# Mutating a nanobody against ribosomal protein uL18

The target is bacterial large ribosomal subunit protein uL18.

Target sequence: MNDKKQSRLRRARKARSSMRRKGVSRLCVFRTPRHIYAQIIQPTEAGDRVVASASTLDESLRGQGATGNAQAAERVGTLLAERGKQAGVTQVAFDRSGFKYHGRVKALADAARAGGLEF

Starting nanobody, numbered sequentially along the chain: EVQLQASGGGLVQAGGSLRLSCAASGSIRWLPIFAWYRQSPGKERELVAKSDGYESKYADSVKGRFTISNDAAKNTVDLQMNSLKPEDTAVYYCNAQTVIRSGGDFYELDVWGQGTQVTVSS

Computed backbone of the complex, before any changes:
């Protein structure tokens, strides 16, 4: 249990260090059993700035069924892509926060790409 | 640890205005979903206004009179209350649903502030 969490966190730190060196915007994803969250984070001289976010808690996504499945993650990805483009960001690095690229994380990423984000 | 501090309550005459403010303190914060609830004596706590930073939702009884504003950079939410009525008398509570990063990991939080009394006299 603790070892899996520590391994995930180590993976997250390594990926973020690489992205930070490139100075690119990040699509950061994290999940819990009930919800999935995503943000586009843009590095600036004053620090990281969240320029778009979406989650299964958003008002525009409420009442559309269960929040802990791949379909909900897909809706979050679609909404995040719309909000990211409205904020002028289309190119991002995908930061999966050390989670494996499958299930809900993959569904969100696929939907974000279909919505026009490039990564 | 994240804590919410609500302020701005008080006594005001009907037709007057008040501005409530709620500040989140603690560790690094993500864009929160802020809400204001209120509770009158003998009634259940009810949603007054809610904002996810993109859309706002209001109780029917306050639409057009109250405005919620969210400042994600400062982790604050304000509730501007205009044209106050005696029926608005209640204890007002702020709430945040957010994800924080602590110890290199993520944690969901559903945090409630202590109430601030709003009393509207005739």
């Amino acid at each position: 249990m603790n070892d899996k969490k520590q391994s995930r966190l180590r993976r997250a730190r390594k990926a973020r260090s690489s992205m930070r060196r490139k100075g690119v915007s990040r699509l950061c994803v994290f999940r819990t059993p009930r919800h999935i969250y995503a943000q586009i984070i843009q590095p600036t001289e004053a620090g990281d700035r969240v320029v778009a976010s979406a989650s299964t808690l958003d008002e525009s996504l409420r009442g559309q069924g269960a929040t802990g499945n791949a379909q909900a993650a897909e809706r979050v990805g679609t909404l995040l892509a719309e909000r990211g483009k409205q904020a002028g960001v289309t190119q991002v690095a995908f930061d999966r926060s050390g989670f494996k690229y499958h299930g809900r994380v993959k569904a969100l990423a696929d939907a974000a790409r279909a919505g026009g984000l490039e990564f | 640890e994240v804590q919410l501090q609500a302020s701005g309550g008080g006594l005001v005459q009907a037709g007057g205005s008040l501005r409530l403010s709620c500040a989140a303190s603690g560790s690094i914060r993500w864009l929160p979903i802020f809400a204001w609830y209120r509770q009158s004596p003998g009634k259940e706590r009810e949603l007054v206004a809610k904002s996810d930073g993109y859309e706002s939702k209001y109780a029917d009884s306050v639409k057009g009179r109250f405005t919620i504003s969210n400042d994600a950079a400062k982790n604050t939410v304000d509730l501007q209350m205009n044209s106050l009525k005696p029926e608005d008398t209640a204890v007002y509570y702020c709430n945040a649903q957010t994800v924080i990063r602590s110890g290199g990991d993520f944690y969901e939080l559903d945090v409630w502030g202590q109430g601030t009394q709003v009393t509207v006299s005739s």

All structures and binding outcomes here are computed predictions, not measurements.

## Round 1: Val99Ala and Phe106Trp

In the binder's CDR3 loop, Val99 rests against target Phe30 and Tyr37, and Phe106 against target Phe30. Is Val99Ala with Phe106Trp neutral for binding?

Result: Yes, it is predicted to be neutral, and the starting design remains the parent. Ala99 keeps only target Tyr37, while Trp106 adds target Cys28, Gln39 and a hydrogen bond to Ser97. Gains and losses may cancel.

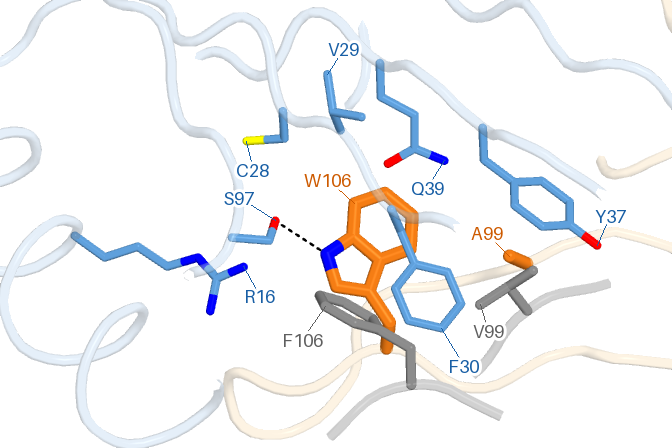
Val99Ala and Phe106Trp, old side chains gray and new ones orange, with target residues including Phe30, Tyr37 and Ser97 in blue. Each close-up shows one of several predicted models, with close polar atoms joined by dashes; a bond that most other predictions lack is treated as absent in the text.

## Round 2: Trp30Phe and Glu108Asp

Binder Trp30, in CDR1, touches target Phe30 and Gln39; Glu108, in CDR3, hydrogen-bonds to target Thr32 and Tyr37. How does Trp30Phe with Glu108Asp compare with the parent?

Result: It is predicted to far outperform the parent and takes its place. Binder Phe30 lies across two target strands, at Tyr37 to Gln39 and Ser53 to Ser55, and Asp108 keeps both hydrogen bonds. The smaller ring may seat better, though either mutation could be responsible.

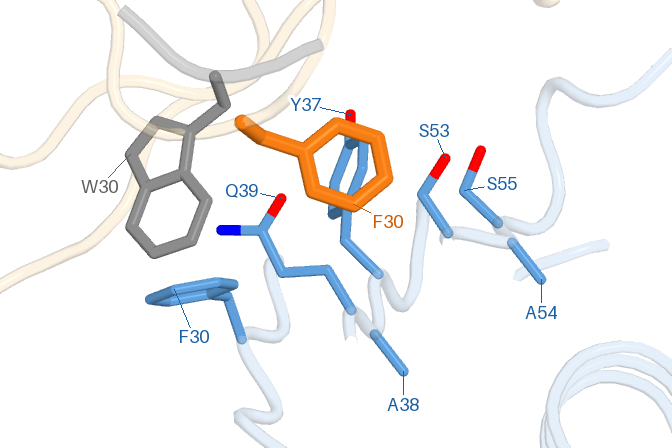
Trp30Phe with target Tyr37, Gln39 and Ser53.

## Round 3: Tyr54Ala and Glu55Phe

In CDR2, Tyr54 hydrogen-bonds to the target's Ser53 backbone and leans on Arg83; binder Glu55 grazes target Glu59 and Ser60. Is Tyr54Ala with Glu55Phe a predicted improvement?

Result: No, a step backward. The binder shifts, Ala54 meets target Val50 and Val51, and Phe55 finds no lasting partner. Losing the tyrosine's contacts is a plausible cause.

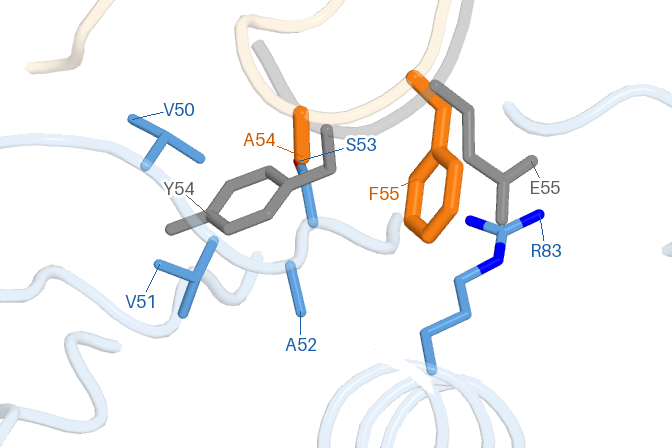
Tyr54Ala and Glu55Phe with target Val50, Ser53 and Arg83, the parent overlaid on the new pose.

## Round 4: Thr98Val and Phe106Leu

Binder Thr98 brushes target Tyr37, and binder Phe106 contacts target Phe30, Ser97 and Phe99. Does Thr98Val with Phe106Leu leave binding unchanged?

Result: No, the pair is predicted to be detrimental. Val98 makes no stable contact, Leu106 retains only target Phe30, and the binder's Phe30 leaves target Ser53 and Ser55 for other neighbors. Either mutation might cause this disturbance.

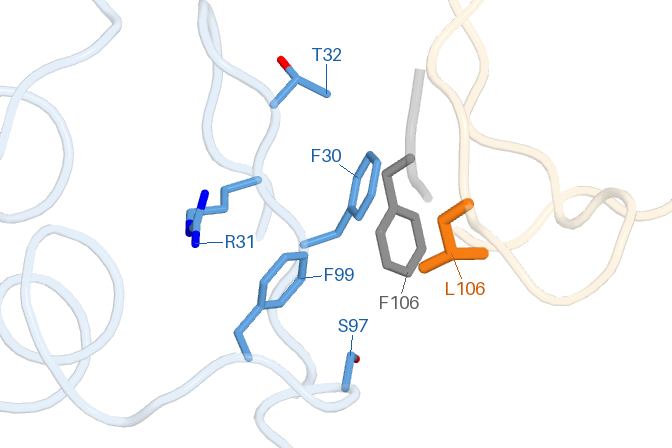
Phe106Leu with target Phe30, Ser97 and Phe99.

## Round 5: Lys57Arg and Phe106Tyr

Lys57, in CDR2, forms a salt bridge with target Glu59, while binder Phe106 still meets target Phe30, Ser97 and Phe99. How does Lys57Arg with Phe106Tyr fare?

Result: It is expected to bind better and becomes the parent. Arg57 keeps the bridge and also lies against target Glu59 and Arg62, despite the latter's like charge. Tyr106 trades target Ser97 for Arg8. Arginine's broad, flat end may help, but this pair cannot separate the effects.

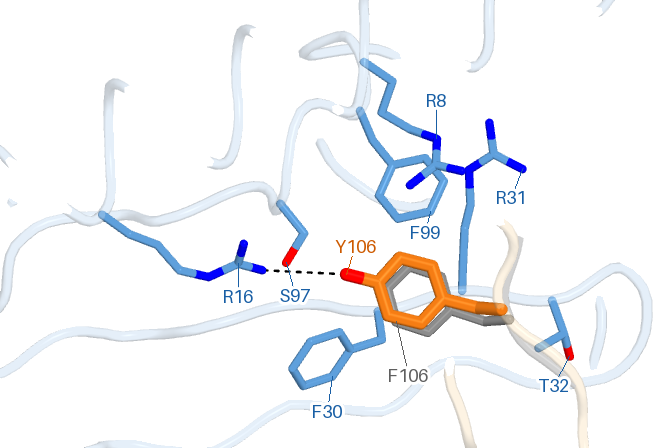
Phe106Tyr with target Arg8, Phe30 and Phe99.

## Round 6: Gln97Glu

Gln97, in CDR3, sits against target Leu57. Would Gln97Glu improve on the parent?

Result: No, predicted binding weakens. Glu97 gains a salt bridge with target Arg62, but binder Arg57 loses its contact there. The bridge may not repay that loss and the cost of stripping water from a charge.

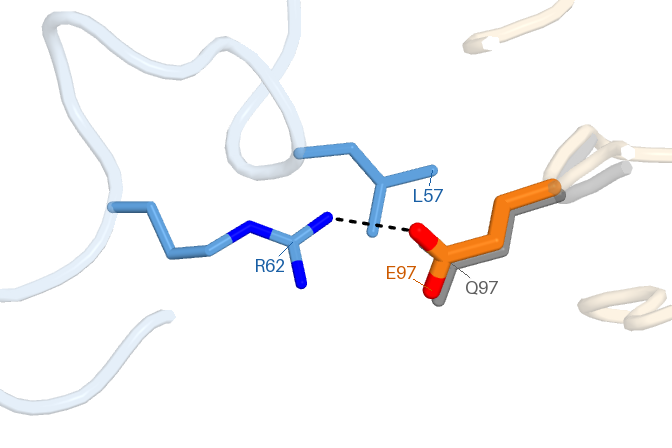
Gln97Glu with target Leu57 and Arg62.

## Round 7: Phe30Thr and Gly104Ala

Binder Phe30 spans the target strands around Tyr37 and Ser53, and the backbone of binder Gly104 hydrogen-bonds to target Arg8. Is Phe30Thr with Gly104Ala neutral?

Result: No, it is computed to be highly detrimental. Thr30 reaches only target Tyr37, and Ala104 loses the hydrogen bond. Threonine is probably too small to replace the ring, though both mutations may contribute.

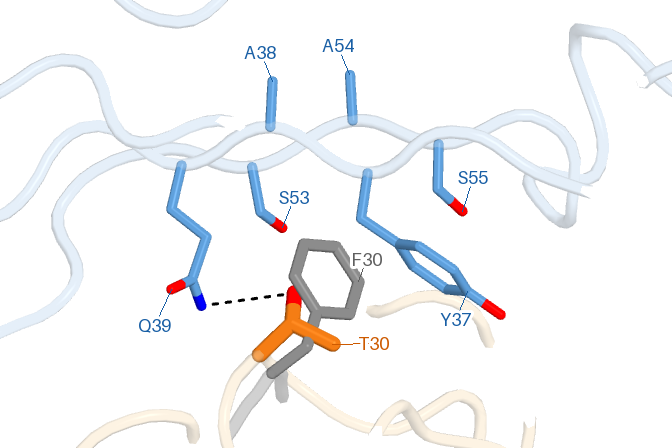
Phe30Thr with target Tyr37, Gln39 and Ser53.

## Round 8: Tyr106Val

Binder Tyr106 touches target Arg8, Phe30 and Phe99. How does Tyr106Val measure up?

Result: It is predicted to match the parent, which stays. Val106 keeps only target Phe99, while binder Arg101 gains a hydrogen bond to the target's Ser97 backbone. A ring here appears dispensable.

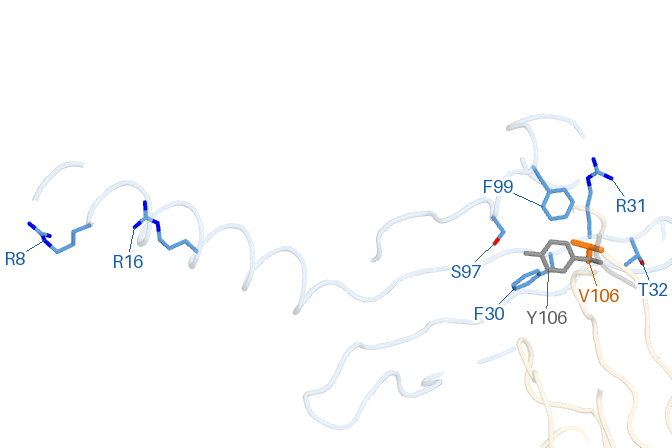
Tyr106Val with target Arg8, Phe30 and Phe99.

## Round 9: Glu55Tyr and Gln97Val

Binder Glu55 lies against target Glu59 and Ser60, and binder Gln97 against target Leu57. Is Glu55Tyr with Gln97Val predicted to be an advance?

Result: No, a setback. Tyr55 keeps target Glu59 and Val97 keeps Leu57, but the binder loses packing at target Val50, Asp58 and Arg62. Polar side chains may suit this charged neighborhood better.

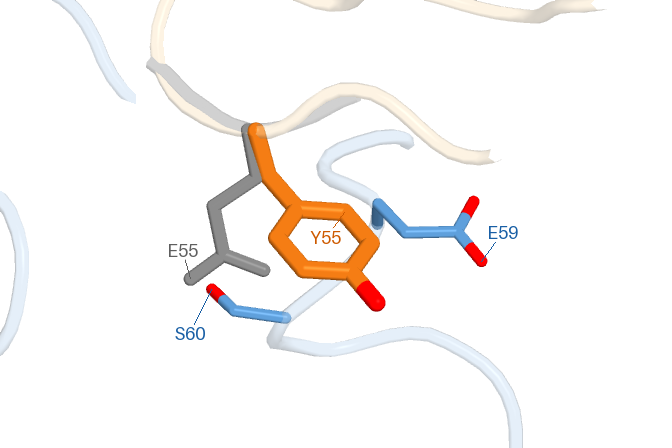
Glu55Tyr with target Glu59 and Ser60.

## Round 10: Phe30Leu and Leu31Ser

Binder Phe30 covers two target strands, and its neighbor Leu31 touches target Val50. Is Phe30Leu with Leu31Ser a neutral change?

Result: No, modelled binding is far worse. Leu30 meets only target Phe30 and Gln39, and Ser31 merely skims the surface. CDR1 likely loses much of its hydrophobic fit.

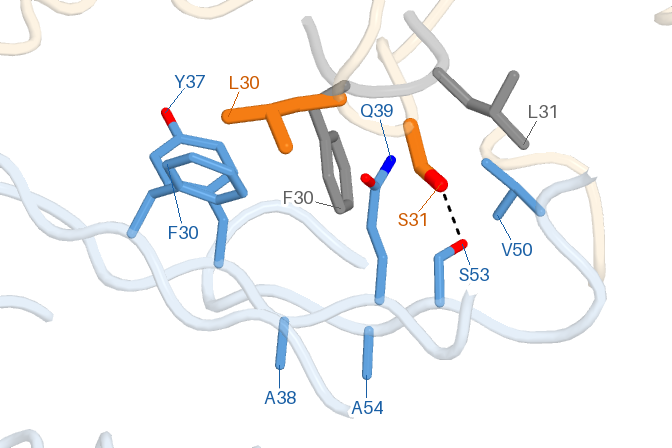
Phe30Leu and Leu31Ser with target Phe30, Gln39 and Val50.

## Round 11: Tyr54Asn

Binder Tyr54 engages the target's Ser53 backbone and Arg83. What does Tyr54Asn do relative to the parent?

Result: It is predicted to underperform by a wide margin. Asn54 still touches target Arg83 but loses the hydrogen bond. Asparagine can form such bonds, so the trouble is probably its shorter reach and missing ring.

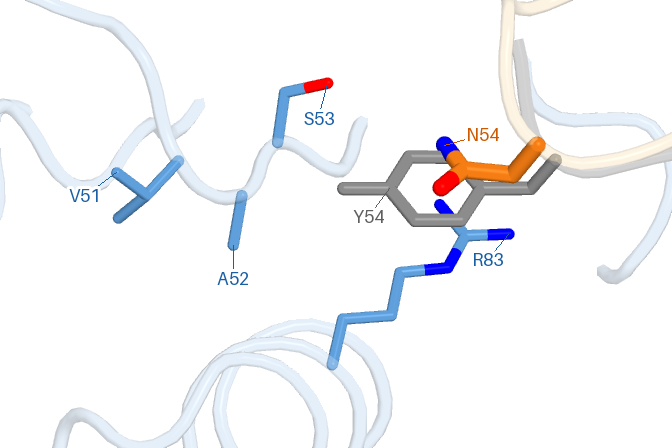
Tyr54Asn with target Ser53 and Arg83.

## Round 12: Tyr54Asp and Asp108Gln

Binder Tyr54 hydrogen-bonds to target Ser53, and binder Asp108 to target Thr32 and Tyr37. Does Tyr54Asp with Asp108Gln improve the design?

Result: No, the prediction is a large step backward. The binder cannot be placed reliably, so its contacts offer no explanation. Altering two hydrogen-bonding sites together may be too disruptive.

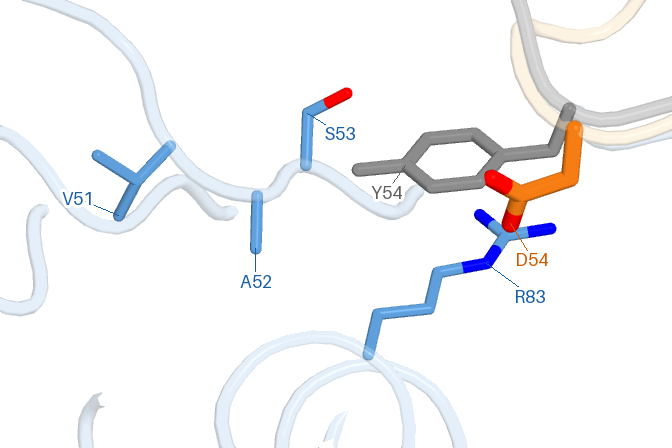
Tyr54Asp with target Ser53 and Arg83, the variant overlaid on the parent's pose.

## Round 13: Glu55Arg and Arg57Ile

Binder Glu55 contacts target Glu59 and Ser60; binder Arg57 pairs with that glutamate and touches target Arg62. Is Glu55Arg with Arg57Ile neutral?

Result: No, it is expected to harm binding. Ile57 touches target Glu59 without a salt bridge, and Arg55 only grazes target Ser60. The relocated positive charge apparently cannot replace the original.

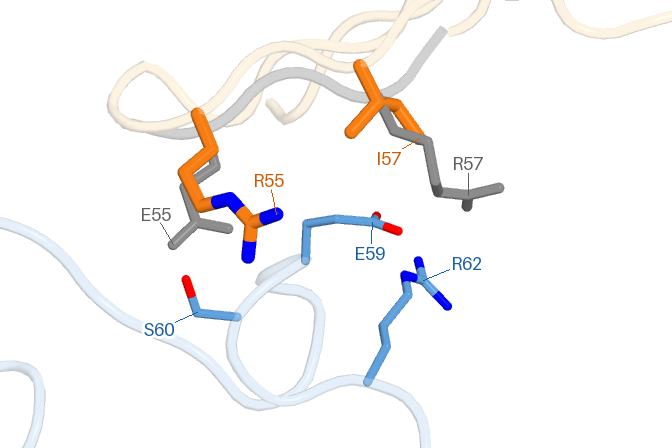
Glu55Arg and Arg57Ile with target Glu59, Ser60 and Arg62.

## Round 14: Tyr106Phe

Binder Tyr106 rests on target Arg8, Phe30 and Phe99. How does Tyr106Phe, which removes the hydroxyl, compare?

Result: Predicted binding is about equal, and the parent stays. Phe106 contacts target Phe30, Ser97 and Phe99. Since this undoes half of round 5 at no evident cost, Lys57Arg probably supplies that gain.

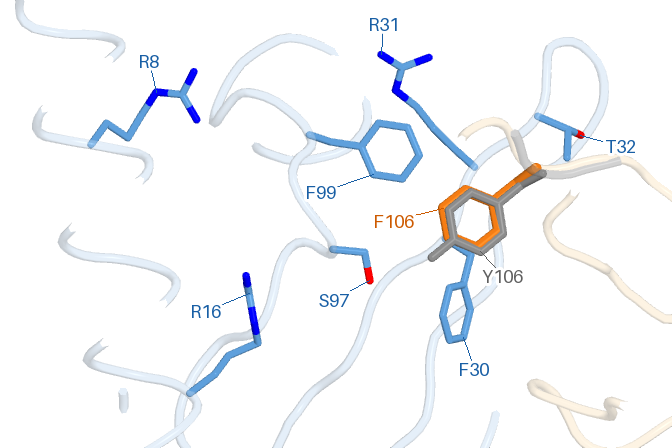
Tyr106Phe with target Phe30, Ser97 and Phe99.

## Round 15: Leu31Pro

Binder Leu31 leans on target Val50. Is Leu31Pro a predicted improvement?

Result: Yes, and it becomes the parent. Pro31 keeps target Val50 and adds Ser53. Proline restricts the backbone and may also steady CDR1 beside the binder's Phe30.

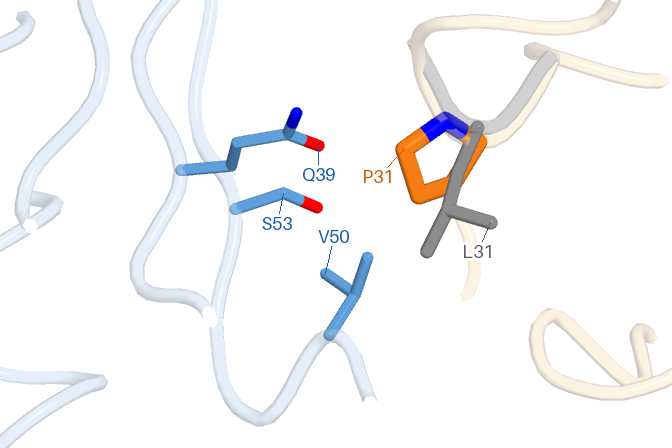
Leu31Pro with target Gln39, Val50 and Ser53.

## Round 16: Val99Leu

Binder Val99 touches target Tyr37. Is Val99Leu neutral for binding?

Result: Yes, it is computed to be neutral and is not carried forward. Leu99 also reaches target Phe30, while binder Asp52 loses its packing on target Asp58. Extra bulk here seems to buy little.

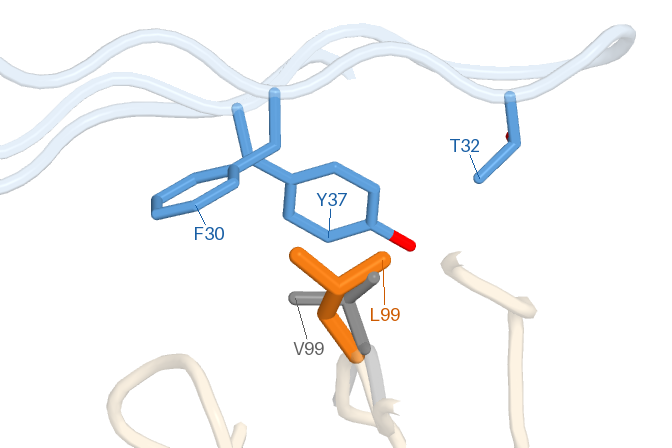
Val99Leu with target Phe30 and Tyr37.

## Round 17: Phe30Leu and Asp108Glu

Binder Phe30 bridges the two target strands, and binder Asp108 hydrogen-bonds to target Thr32 and Tyr37. Where does Phe30Leu with Asp108Glu stand against the parent?

Result: It is predicted to fall far short. Leu30 retains only target Tyr37, and Glu108 loses the bond to target Thr32. As in round 10, leucine seems a poor substitute for a flat ring, though again it is not tested alone.

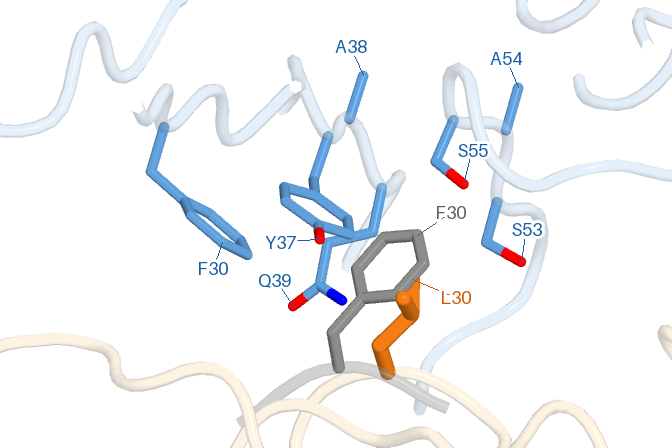
Phe30Leu with target Tyr37, Gln39 and Ser53.

## Round 18: Pro31Gln and Tyr106Leu

Binder Pro31 meets target Val50 and Ser53, and binder Tyr106 meets target Phe30 and Phe99. Would Pro31Gln with Tyr106Leu be an improvement?

Result: No, modelled binding declines. Leu106 keeps both partners, whereas Gln31 only brushes target Ser53, making the loss of proline the likelier cause.

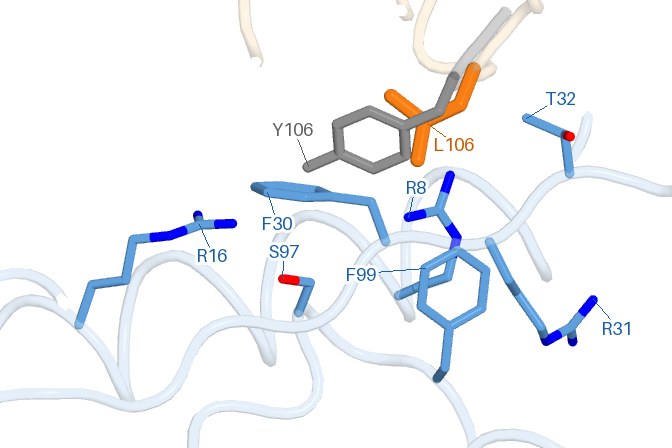
Tyr106Leu with target Phe30 and Phe99.

## What this target wants from a binder

The best design comes from round 15 and carries Trp30Phe, Leu31Pro, Lys57Arg, Phe106Tyr and Glu108Asp. It is predicted to bind far better than the start, with a confidently modelled interface.

Final sequence: EVQLQASGGGLVQAGGSLRLSCAASGSIRFPPIFAWYRQSPGKERELVAKSDGYESRYADSVKGRFTISNDAAKNTVDLQMNSLKPEDTAVYYCNAQTVIRSGGDYYDLDVWGQGTQVTVSS

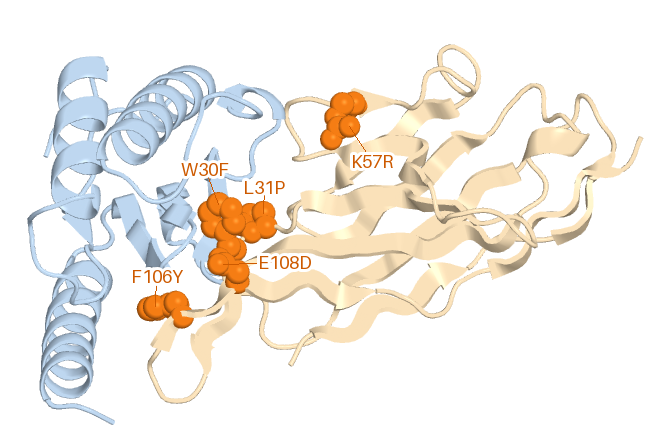
The final complex, target pale blue and binder pale orange, with side chains that differ from the start as orange spheres.

The predictions favor phenylalanine at binder position 30, lying across the target strands that carry Tyr37 and Ser53, with proline beside it at 31. In CDR2 they favor tyrosine at 54, long enough to hydrogen-bond to the target's Ser53 backbone, and arginine at 57, paired with target Glu59. In CDR3 they favor uncharged glutamine at 97 against target Leu57, and aspartate at 108 bonding to target Thr32 and Tyr37. The preferences at 30 and 108 rest on paired mutations only.

Binder positions 99 and 106 look more forgiving: valine or leucine serves at 99, and tyrosine, phenylalanine or valine at 106. The predictions disfavor losing the ring at 30, small or flexible polar residues at 31, short side chains at 54, removing the positive charge at 57, and adding a negative one at 97, even when it forms a salt bridge.